The starting design is an antibody Fv directed at a co-chaperone DjlA N-terminal domain-containing protein from Alphaproteobacteria. Its CDR-H2 and CDR-L3 sit on a short target loop and the neighboring helices, while CDR-H3 reaches between helices. All structures and binding effects here are computed, and no design has been made or measured.

Target: MLGTLKSFLLGATTESEAPGPDDLQIAVVALLIRAATSDANFGDEERAAIRRISADSFGLPPEEVTELIAAAEGEEAETLDLHRWTQAIKASYSEEDRVGLIEKMWEVVYADGVLDDYEANLLRRVAGLIYVPDRTCGQARQRVMARLGIAPKQ

Starting design: VH: QVQLVQSGSELKKPGASVKVSCKASGYTFTDYNINWVRQAPGQGLEWMGWINTSKGRPTYAQGFTGRFVFSLDTSVSTAYLQISSLKAEDTAVYYCARDQEPRPKFNAPNYAMDVWGQGTTVTVSS VL: DIQMTQSPSTLSASVGDRVTITCRASQSTDNGVAWYQQKPGKAPKLLIYKTDELESGVPSRFSGSGSGTEFTLTISSLQPDDFATYYCQQREGAYYTFGQGTKLEIK

Co-folded model of the target and the binder:
């Protein structure tokens, strides 16, 4: 896990090949987990959202989703700094995919219908680190709120 | 130029085994999953599952987790379907088919099958 | 798992007719549907993906539409080459499901 992301970063600075999709999947799911656990217990709704997003976004069967989430939980528990995950994502994902990721992160944090200041700040920081403009991040948030029937805060 | 070419038809007795090959050409084999699809005589298409051609890891549809085995030889860009303990109801045409898109990095949920092999008829009779 | 039900099972039509085939999913998903054409003794051929996007080389008389749980394939002016069996297909996670097929026959 840690060695896999470490190998990716080292490979990006040499002639080594970039890590495969599994390494990027672990980074993405670790970010989703970090967002889901930022202020409360990792609830059933957030867990279900992360499973659905992993299955649909990566096209994985349930067994591989379970393995991916377990790997990402280990990675999230061992890593204090977002830099590893956001660097891998920025290096490998298109602008459209990076915006899509931000949208999925909003979906996770809104899974139980409640957003706090910590989660909102985390999302804006992640967006900055992967070069998603603040306006685009806010537009993604609004799309998620509309889909979930959540009224905008005044 | 992208194509999948399958091995020829097989006539087998109940209890035997068969191994169908599916050779890919014209693209990077390990970037795309290979699906297996069954069509019994006069029946519709039935998805059997796929194999991840990079990991060699199969995913089987419900009902295909026993006697059906997907495998690969990446050195010759070939996927295999092996059916053991053949039964009369295994009589069908078996197709391999490639996913339209490479395995997704993110946000690529379309898994239509754009390239199909010509099909391999397996006939199981006494 | 998602179940896909096509209607009608068999459709008789004449050259030049407009025909519509319906596919209904047992539950909604964001993935859209694919449509395939199959002629006797031949492999299926992809026509439409993502509900309404035409595969390269497919004539413009074919079109797809729908959302949620209901999807349609339309042939605006039937040609002799279009008499075949048609299948819809959807994905949920890693699992694909085909509809049972619609046989389009010459009247």
């Amino acid at each position: 896990m840690l060695g896999t992301l470490k190998s990716f970063l080292l490979g990006a600075t040499t002639e080594s090949e970039a890590p495969g999709p599994d390494d990027l999947q672990i980074a993405v799911v670790a970010l989703l987990i970090r967002a889901a656990t930022s202020d409360a217990n990792f609830g059933d709704e957030e867990r279900a959202a992360i499973r659905r997003i992993s299955a649909d976004s990566f096209g994985l069967p349930p067994e591989e989703v379970t393995e991916l989430i377990a790997a990402a939980e280990g990675e999230e528990a061992e890593t204090l700094d977002l830099h590893r995950w956001t660097q891998a994502i920025k290096a490998s994902y298109s602008e459209e995919d990076r915006v899509g990721l931000i949208e999925k992160m909003w979906e996770v944090v809104y899974a139980d219908g409640v957003l706090d200041d910590y989660e909102a700040n985390l999302l804006r920081r992640v967006a900055g680190l992967i070069y998603v403009p603040d306006r685009t991040c806010g537009q993604a948030r609004q799309r998620v709120m509309a889909r979930l029937g959540i009224a905008p805060k005044q | 130029q992208v194509q999948l070419v399958q091995s020829g038809s097989e006539l087998k007795k109940p209890g035997a085994s068969v191994k169908v090959s599916c050779k890919a050409s014209g693209y990077t084999f390990t970037d795309y999953n290979i699906n297996w699809v069954r069509q019994a005589p006069g029946q519709g298409l039935e998805w059997m599952g796929w194999i991840n051609t990079s990991k060699g890891r199969p995913t089987y549809a419900q009902g295909f987790t026993g006697r059906f085995v997907f495998s690969l030889d990446t050195s010759v860009s070939t996927a295999y379907l092996q059916i053991s303990s053949l039964k009369a109801e295994d009589t069908a045409v078996y197709y391999c088919a490639r996913d339209q898109e490479p395995r997704p990095k993110f946000n690529a949920p379309n898994y239509a099958m754009d390239v199909w092999g010509q099909g391999t008829t397996v006939t199981v009779s006494s | 798992d998602i179940q896909m039900t096509q209607s009608p099972s068999t459709l008789s039509a004449s050259v030049g007719d407009r025909v519509t085939i319906t596919c209904r999913a047992s539950q909604s998903t964001d993935n859209g549907v694919a449509w395939y054409q199959q002629k006797p003794g031949k492999a299926p051929k992809l026509l439409i993906y993502k509900t309404d996007e035409l595969e390269s080389g497919v004539p413009s008389r074919f079109s797809g539409s729908g959302s949620g749980t209901e999807f349609t394939l339309t042939i605006s002016s039937l040609q002799p080459d279009d008499f075949a069996t048609y299948y819809c297909q959807q994905r949920e996670g890693a699992y694909y499901t085909f509809g049972q097929g619609t046989k389009l026959e010459i009247k």

Numbering is sequential along each chain. Heavy-chain Phe106 lies among target Val28, Phe58, Tyr93 and Leu101, and heavy-chain Lys55 and Arg57 form salt bridges with target Glu64. Light-chain Ala94 and Tyr95 rest on target Leu60 through Pro62. Each variant is compared with the baseline, the best design so far.

Where heavy-chain tryptophan 50 to phenylalanine is made in CDR-H2, predicted affinity is preserved. Trp50 packs against target Gly59, whereas Phe50 only grazes target Pro61, suggesting that the larger ring contributes little. The edit is not kept.

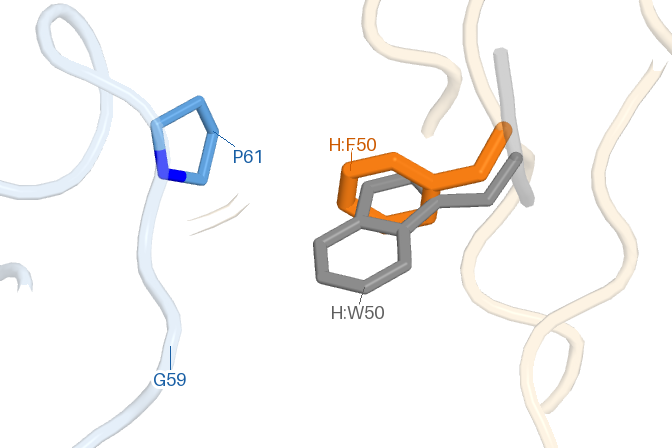
Heavy-chain tryptophan 50 to phenylalanine near target Gly59 and Pro61, with the old side chain gray, the new one orange and target residues blue. Here and below, any dashes link polar atoms that lie close in one sampled model; a bond that most other predictions lack is treated as absent in the text.

The computed binding call for light-chain alanine 94 to methionine is a large loss. Ala94 fits against target Leu60 and Pro61, probably leaving little room for a longer side chain. The variant cannot be placed reliably on the target and is dropped.

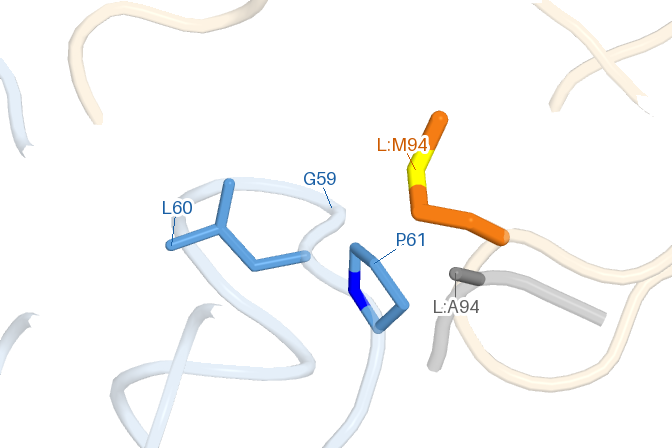
Light-chain alanine 94 to methionine beside target Gly59, Leu60 and Pro61.

Grafting heavy-chain proline 104 to valine and asparagine 107 to phenylalanine onto the baseline improves its predicted grip. In CDR-H3, Pro104 only skims the target, whereas Val104 meets target Leu24 and hydrogen-bonds through its backbone to target Tyr93. Phe107 extends the asparagine's contact with target Gly100 to Asp97 and Lys104. Added nonpolar packing plausibly helps, though the edits cannot be credited separately. Both enter the baseline.

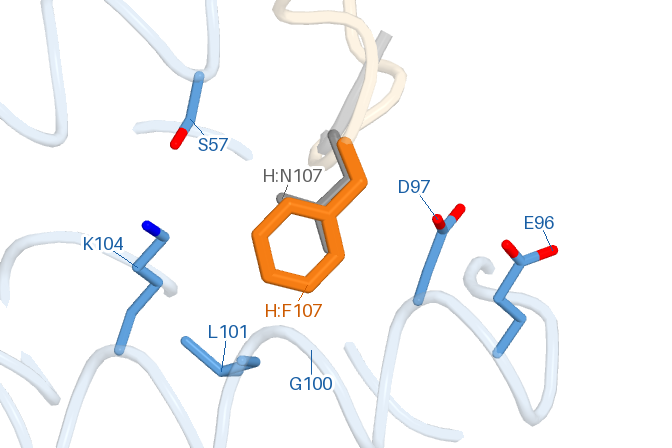
Heavy-chain asparagine 107 to phenylalanine near target Asp97, Gly100 and Lys104.

With heavy-chain tryptophan 50 to tyrosine and phenylalanine 106 to tyrosine, modelled affinity holds steady. Tyr50 exchanges packing on target Pro61 for a hydrogen bond to the target Gly59 backbone. Tyr106 loses the phenylalanine's nonpolar contacts, while heavy-chain Phe107 gains target Leu101. Gains may offset losses, and neither edit is kept.

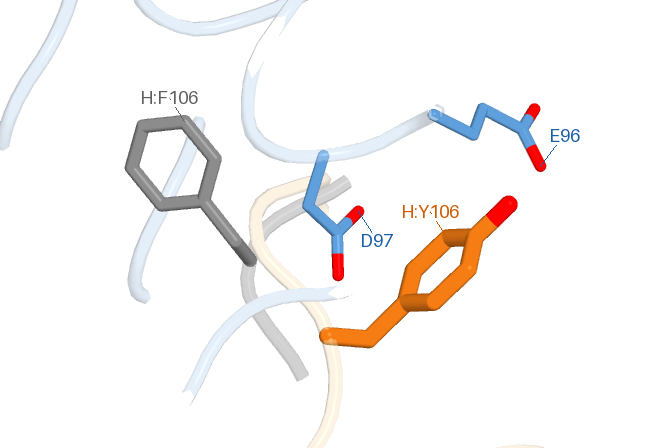
Heavy-chain phenylalanine 106 to tyrosine near target Glu96 and Asp97, with the old binder laid onto the new pose.

For heavy-chain tryptophan 50 to phenylalanine with light-chain valine 33 to leucine, the prediction is a gain. Phe50 gives up target Pro61 and only brushes Gly59, and neither CDR-L1 side chain contacts the target steadily. Light-chain Gly93 recovers a backbone hydrogen bond to target Asp56 that the baseline had lost. Phe50 alone was neutral in the starting design, so Leu33 may help indirectly, but the contacts do not settle this. Both edits carry forward.

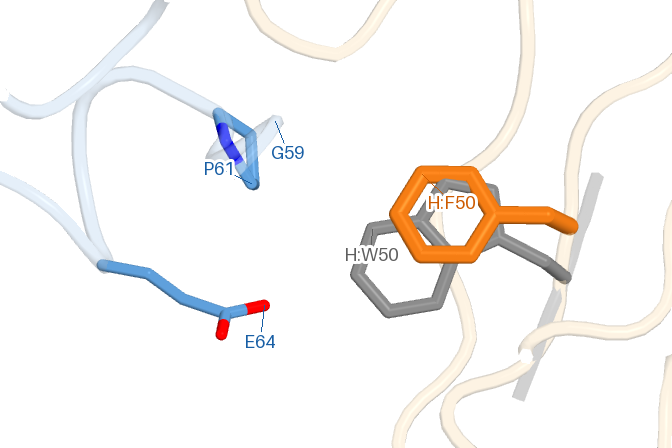
Heavy-chain tryptophan 50 to phenylalanine near target Gly59, Pro61 and Glu64.

Adding heavy-chain lysine 105 to asparagine and phenylalanine 106 to tryptophan greatly loosens the modelled grip. Position 105 loses its positive charge near target Glu96 and Asp97, which the lysine touches only lightly. Trp106 keeps the phenylalanine's contacts and adds target Val28, while heavy-chain Phe107 leaves target Gly100. Crowding or lost charge could be responsible, but the contacts hardly explain so large a drop. The pair is discarded.

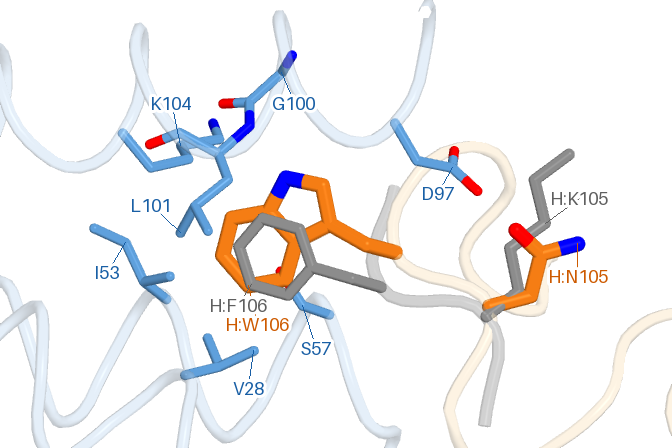
Heavy-chain lysine 105 to asparagine and phenylalanine 106 to tryptophan near target Val28, Asp97 and Leu101.

Heavy-chain tyrosine 111 to alanine leaves expected affinity about level. The tyrosine's hydrogen bond to the target Ser57 backbone disappears, while heavy-chain Arg57 gains a salt bridge with target Glu63. The lost bond appears dispensable or compensated, and the baseline stands.

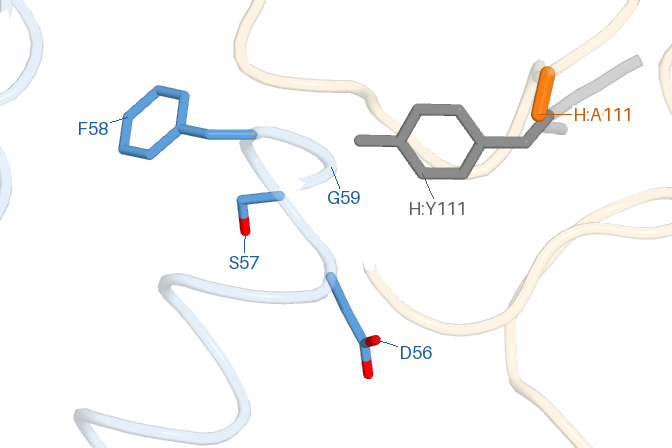
Heavy-chain tyrosine 111 to alanine near target Asp56 through Gly59.

The computed call for heavy-chain alanine 108 to leucine is a gain. Ala108 has no steady contact, whereas Leu108 packs against target Phe58. Heavy-chain Phe107 and Leu108 both form backbone-to-backbone hydrogen bonds with target Ser57, and heavy-chain Pro109 settles on target Gly59. The longer nonpolar side chain probably seats CDR-H3 against this helix end. Leu108 joins the baseline.

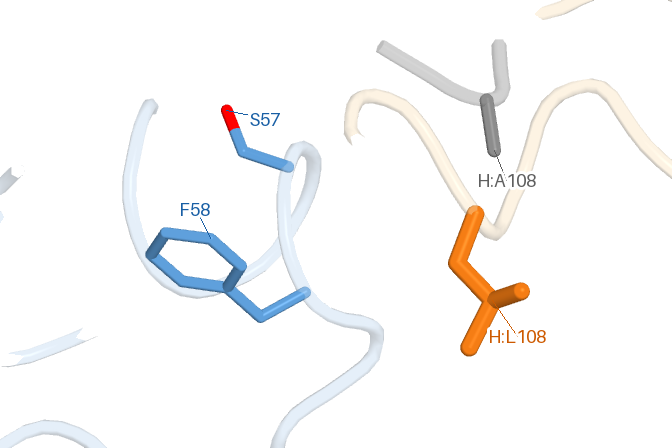
Heavy-chain alanine 108 to leucine beside target Ser57 and Phe58.

Introducing heavy-chain arginine 103 to histidine and light-chain alanine 94 to leucine sharply weakens the predicted hold. No dependable pose emerges. Arg103 only grazes target Gln25, whereas Ala94 lies against target Leu60 and Pro61. The methionine result makes bulk at light-chain 94 the likelier cause, although His103 may contribute. Neither edit is kept.

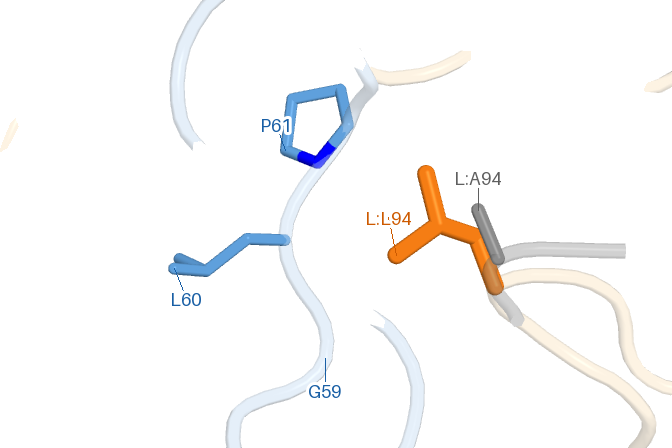
Light-chain alanine 94 to leucine beside target Gly59, Leu60 and Pro61.

Where heavy-chain arginine 103 to tryptophan and phenylalanine 106 to leucine are made, predicted affinity slips. Trp103 gains packing on target Asp22. Leu106 retains target Phe58, Tyr93 and Leu101 but loses Ser57, Gly100 and Lys104. The pose shifts, breaking the backbone bonds to target Ser57 and the salt bridge from heavy-chain Lys105 to target Asp97. Either edit could unseat the loop, and both are dropped.

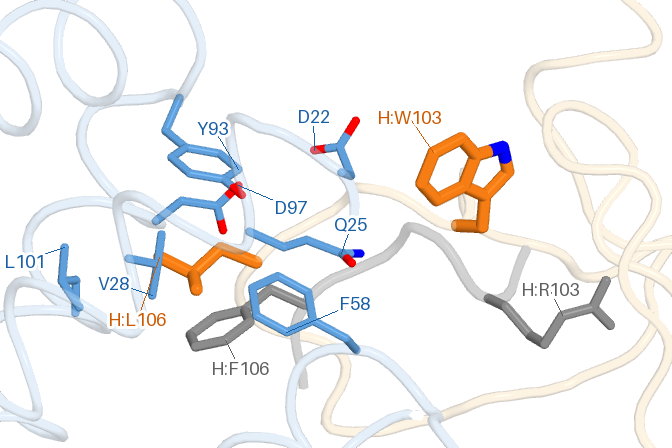
Heavy-chain arginine 103 to tryptophan and phenylalanine 106 to leucine near target Asp22, Phe58, Tyr93 and Leu101.

For light-chain aspartate 30 to glutamate with glycine 93 to leucine, the modelled result is a large loss. Position 30 has no steady contact before or after. Leu93 loses the glycine's backbone bond to target Asp56, and CDR-H3 loses its backbone bonds to target Ser57. A bulky side chain at 93 may disturb both loops, though that edit is not isolated. The baseline stands.

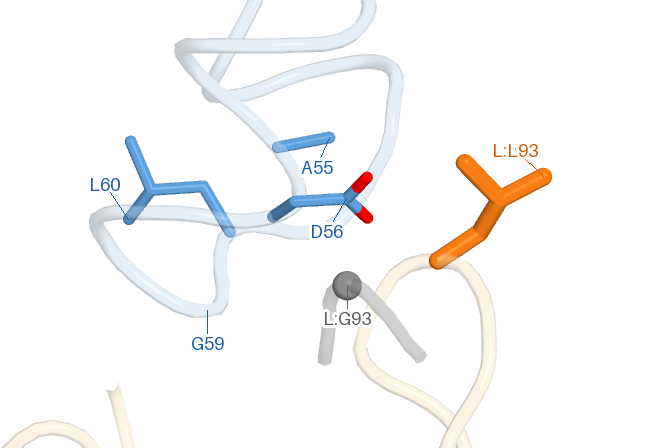
Light-chain glycine 93 to leucine near target Ala55 and Asp56.

Grafting on heavy-chain phenylalanine 106 to leucine and phenylalanine 107 to isoleucine greatly loosens the computed grip. Leu106 keeps a mainly nonpolar subset of contacts, and Ile107 retains only target Gly100. The backbone bonds to target Ser57 again vanish, suggesting that the smaller aliphatic pair braces the loop less well than the rings. The pair is not retained.

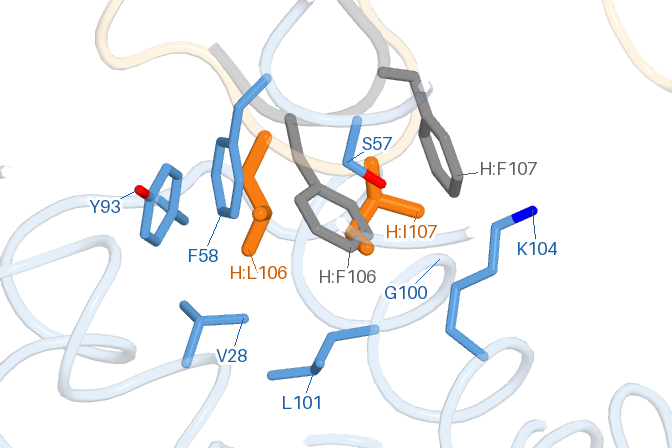
Heavy-chain phenylalanine 106 to leucine and phenylalanine 107 to isoleucine near target Phe58, Gly100 and Lys104.

With heavy-chain valine 104 to alanine and light-chain tyrosine 95 to lysine, expected affinity falls. Ala104 still reaches target Leu24, but Lys95 abandons the tyrosine's packing on target Pro61 and Pro62. Heavy-chain Arg57 also loses its salt bridge with target Glu64. Removing a ring from the prolines is a plausible but unproven cause. Both edits are set aside.

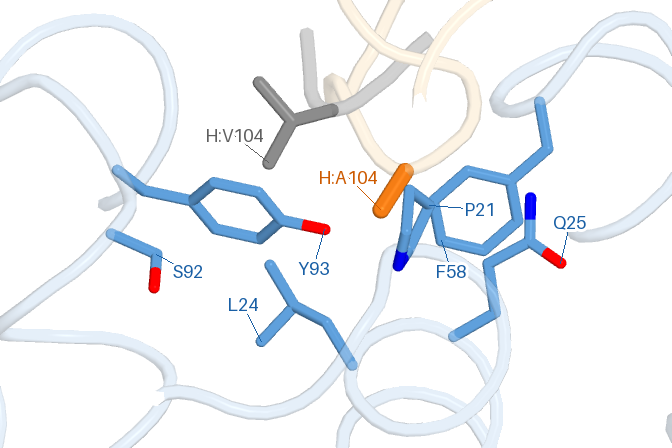
Heavy-chain valine 104 to alanine near target Leu24 and Tyr93.

The predicted call for heavy-chain lysine 105 to alanine with tyrosine 111 to leucine is a loss. Ala105 cannot form the lysine's salt bridge with target Asp97, and packing loosens at heavy-chain Val104 and Phe106. Tyr111 only brushes target Glu96, and Leu111 makes no steady contact. Since alanine at 111 was tolerated earlier, the lysine is the stronger suspect. The baseline is unchanged.

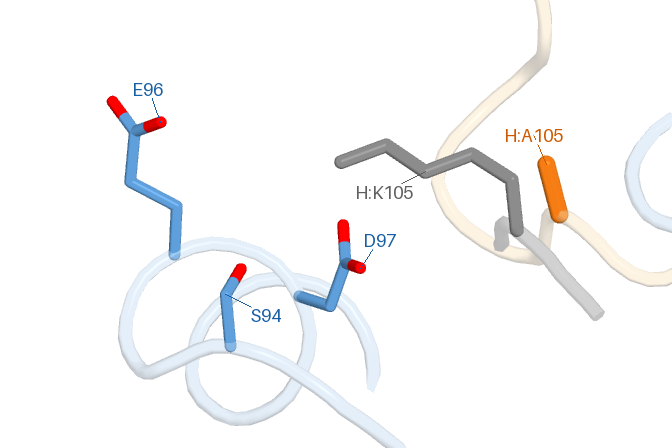
Heavy-chain lysine 105 to alanine near target Glu96 and Asp97.

Adding heavy-chain arginine 57 to histidine and light-chain aspartate 30 to phenylalanine sharply reduces the modelled grip. The shorter, mostly neutral histidine loses the salt bridges with target Glu64 and Glu67. Phe30 makes a new contact with target Arg147, and the pose shifts. Either change could drive the loss, and neither is kept.

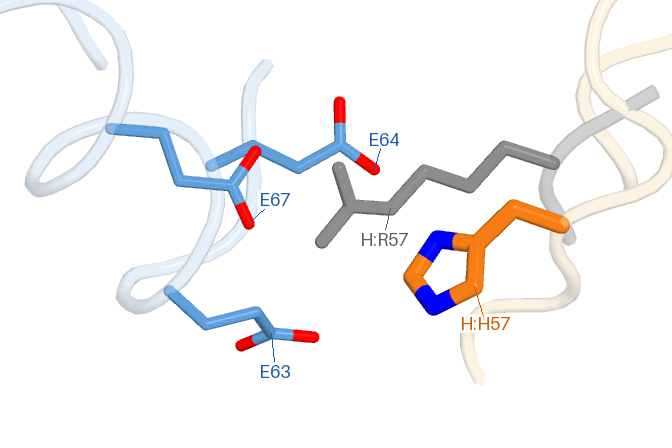
Heavy-chain arginine 57 to histidine near target Glu63, Glu64 and Glu67.

The best design carries heavy-chain Phe50, Val104, Phe107 and Leu108 with light-chain Leu33. Its interface is confidently modelled, and its predicted binding is far better than that of the start.

Final design: VH: QVQLVQSGSELKKPGASVKVSCKASGYTFTDYNINWVRQAPGQGLEWMGFINTSKGRPTYAQGFTGRFVFSLDTSVSTAYLQISSLKAEDTAVYYCARDQEPRVKFFLPNYAMDVWGQGTTVTVSS VL: DIQMTQSPSTLSASVGDRVTITCRASQSTDNGLAWYQQKPGKAPKLLIYKTDELESGVPSRFSGSGSGTEFTLTISSLQPDDFATYYCQQREGAYYTFGQGTKLEIK

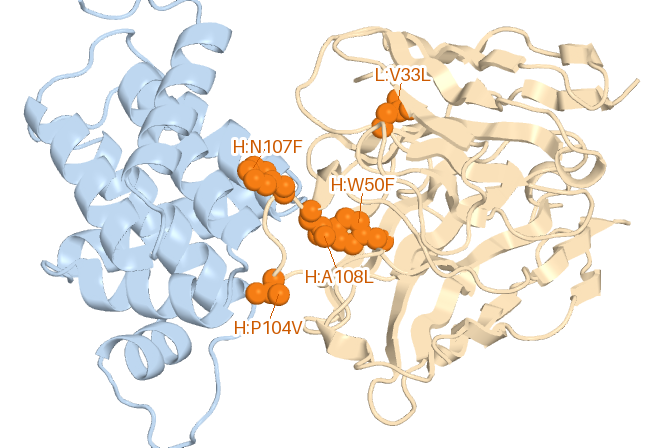
The final complex, with the target pale blue, the binder pale orange and side chains that differ from the start as orange spheres.

The predictions favor a nonpolar CDR-H3: valine at heavy-chain 104 against target Leu24, rings at 106 and 107 around target Phe58, Tyr93 and Gly100 through Lys104, and leucine at 108 on target Phe58, with backbone bonds to target Ser57. They also favor positive charge at heavy-chain 57 and 105, facing target Glu64, Glu67 and Asp97. In CDR-L3, the preferred pattern is small residues at light-chain 93 and 94 and a ring at 95 over the target prolines. Heavy-chain 50 appears tolerant of different aromatics, and 111 of truncation. Much of this evidence comes from paired edits, but it argues against bulk at light-chain 93 or 94, aliphatic replacement of the CDR-H3 rings at 106 and 107, and removal of the basic side chains facing the target's acidic patches.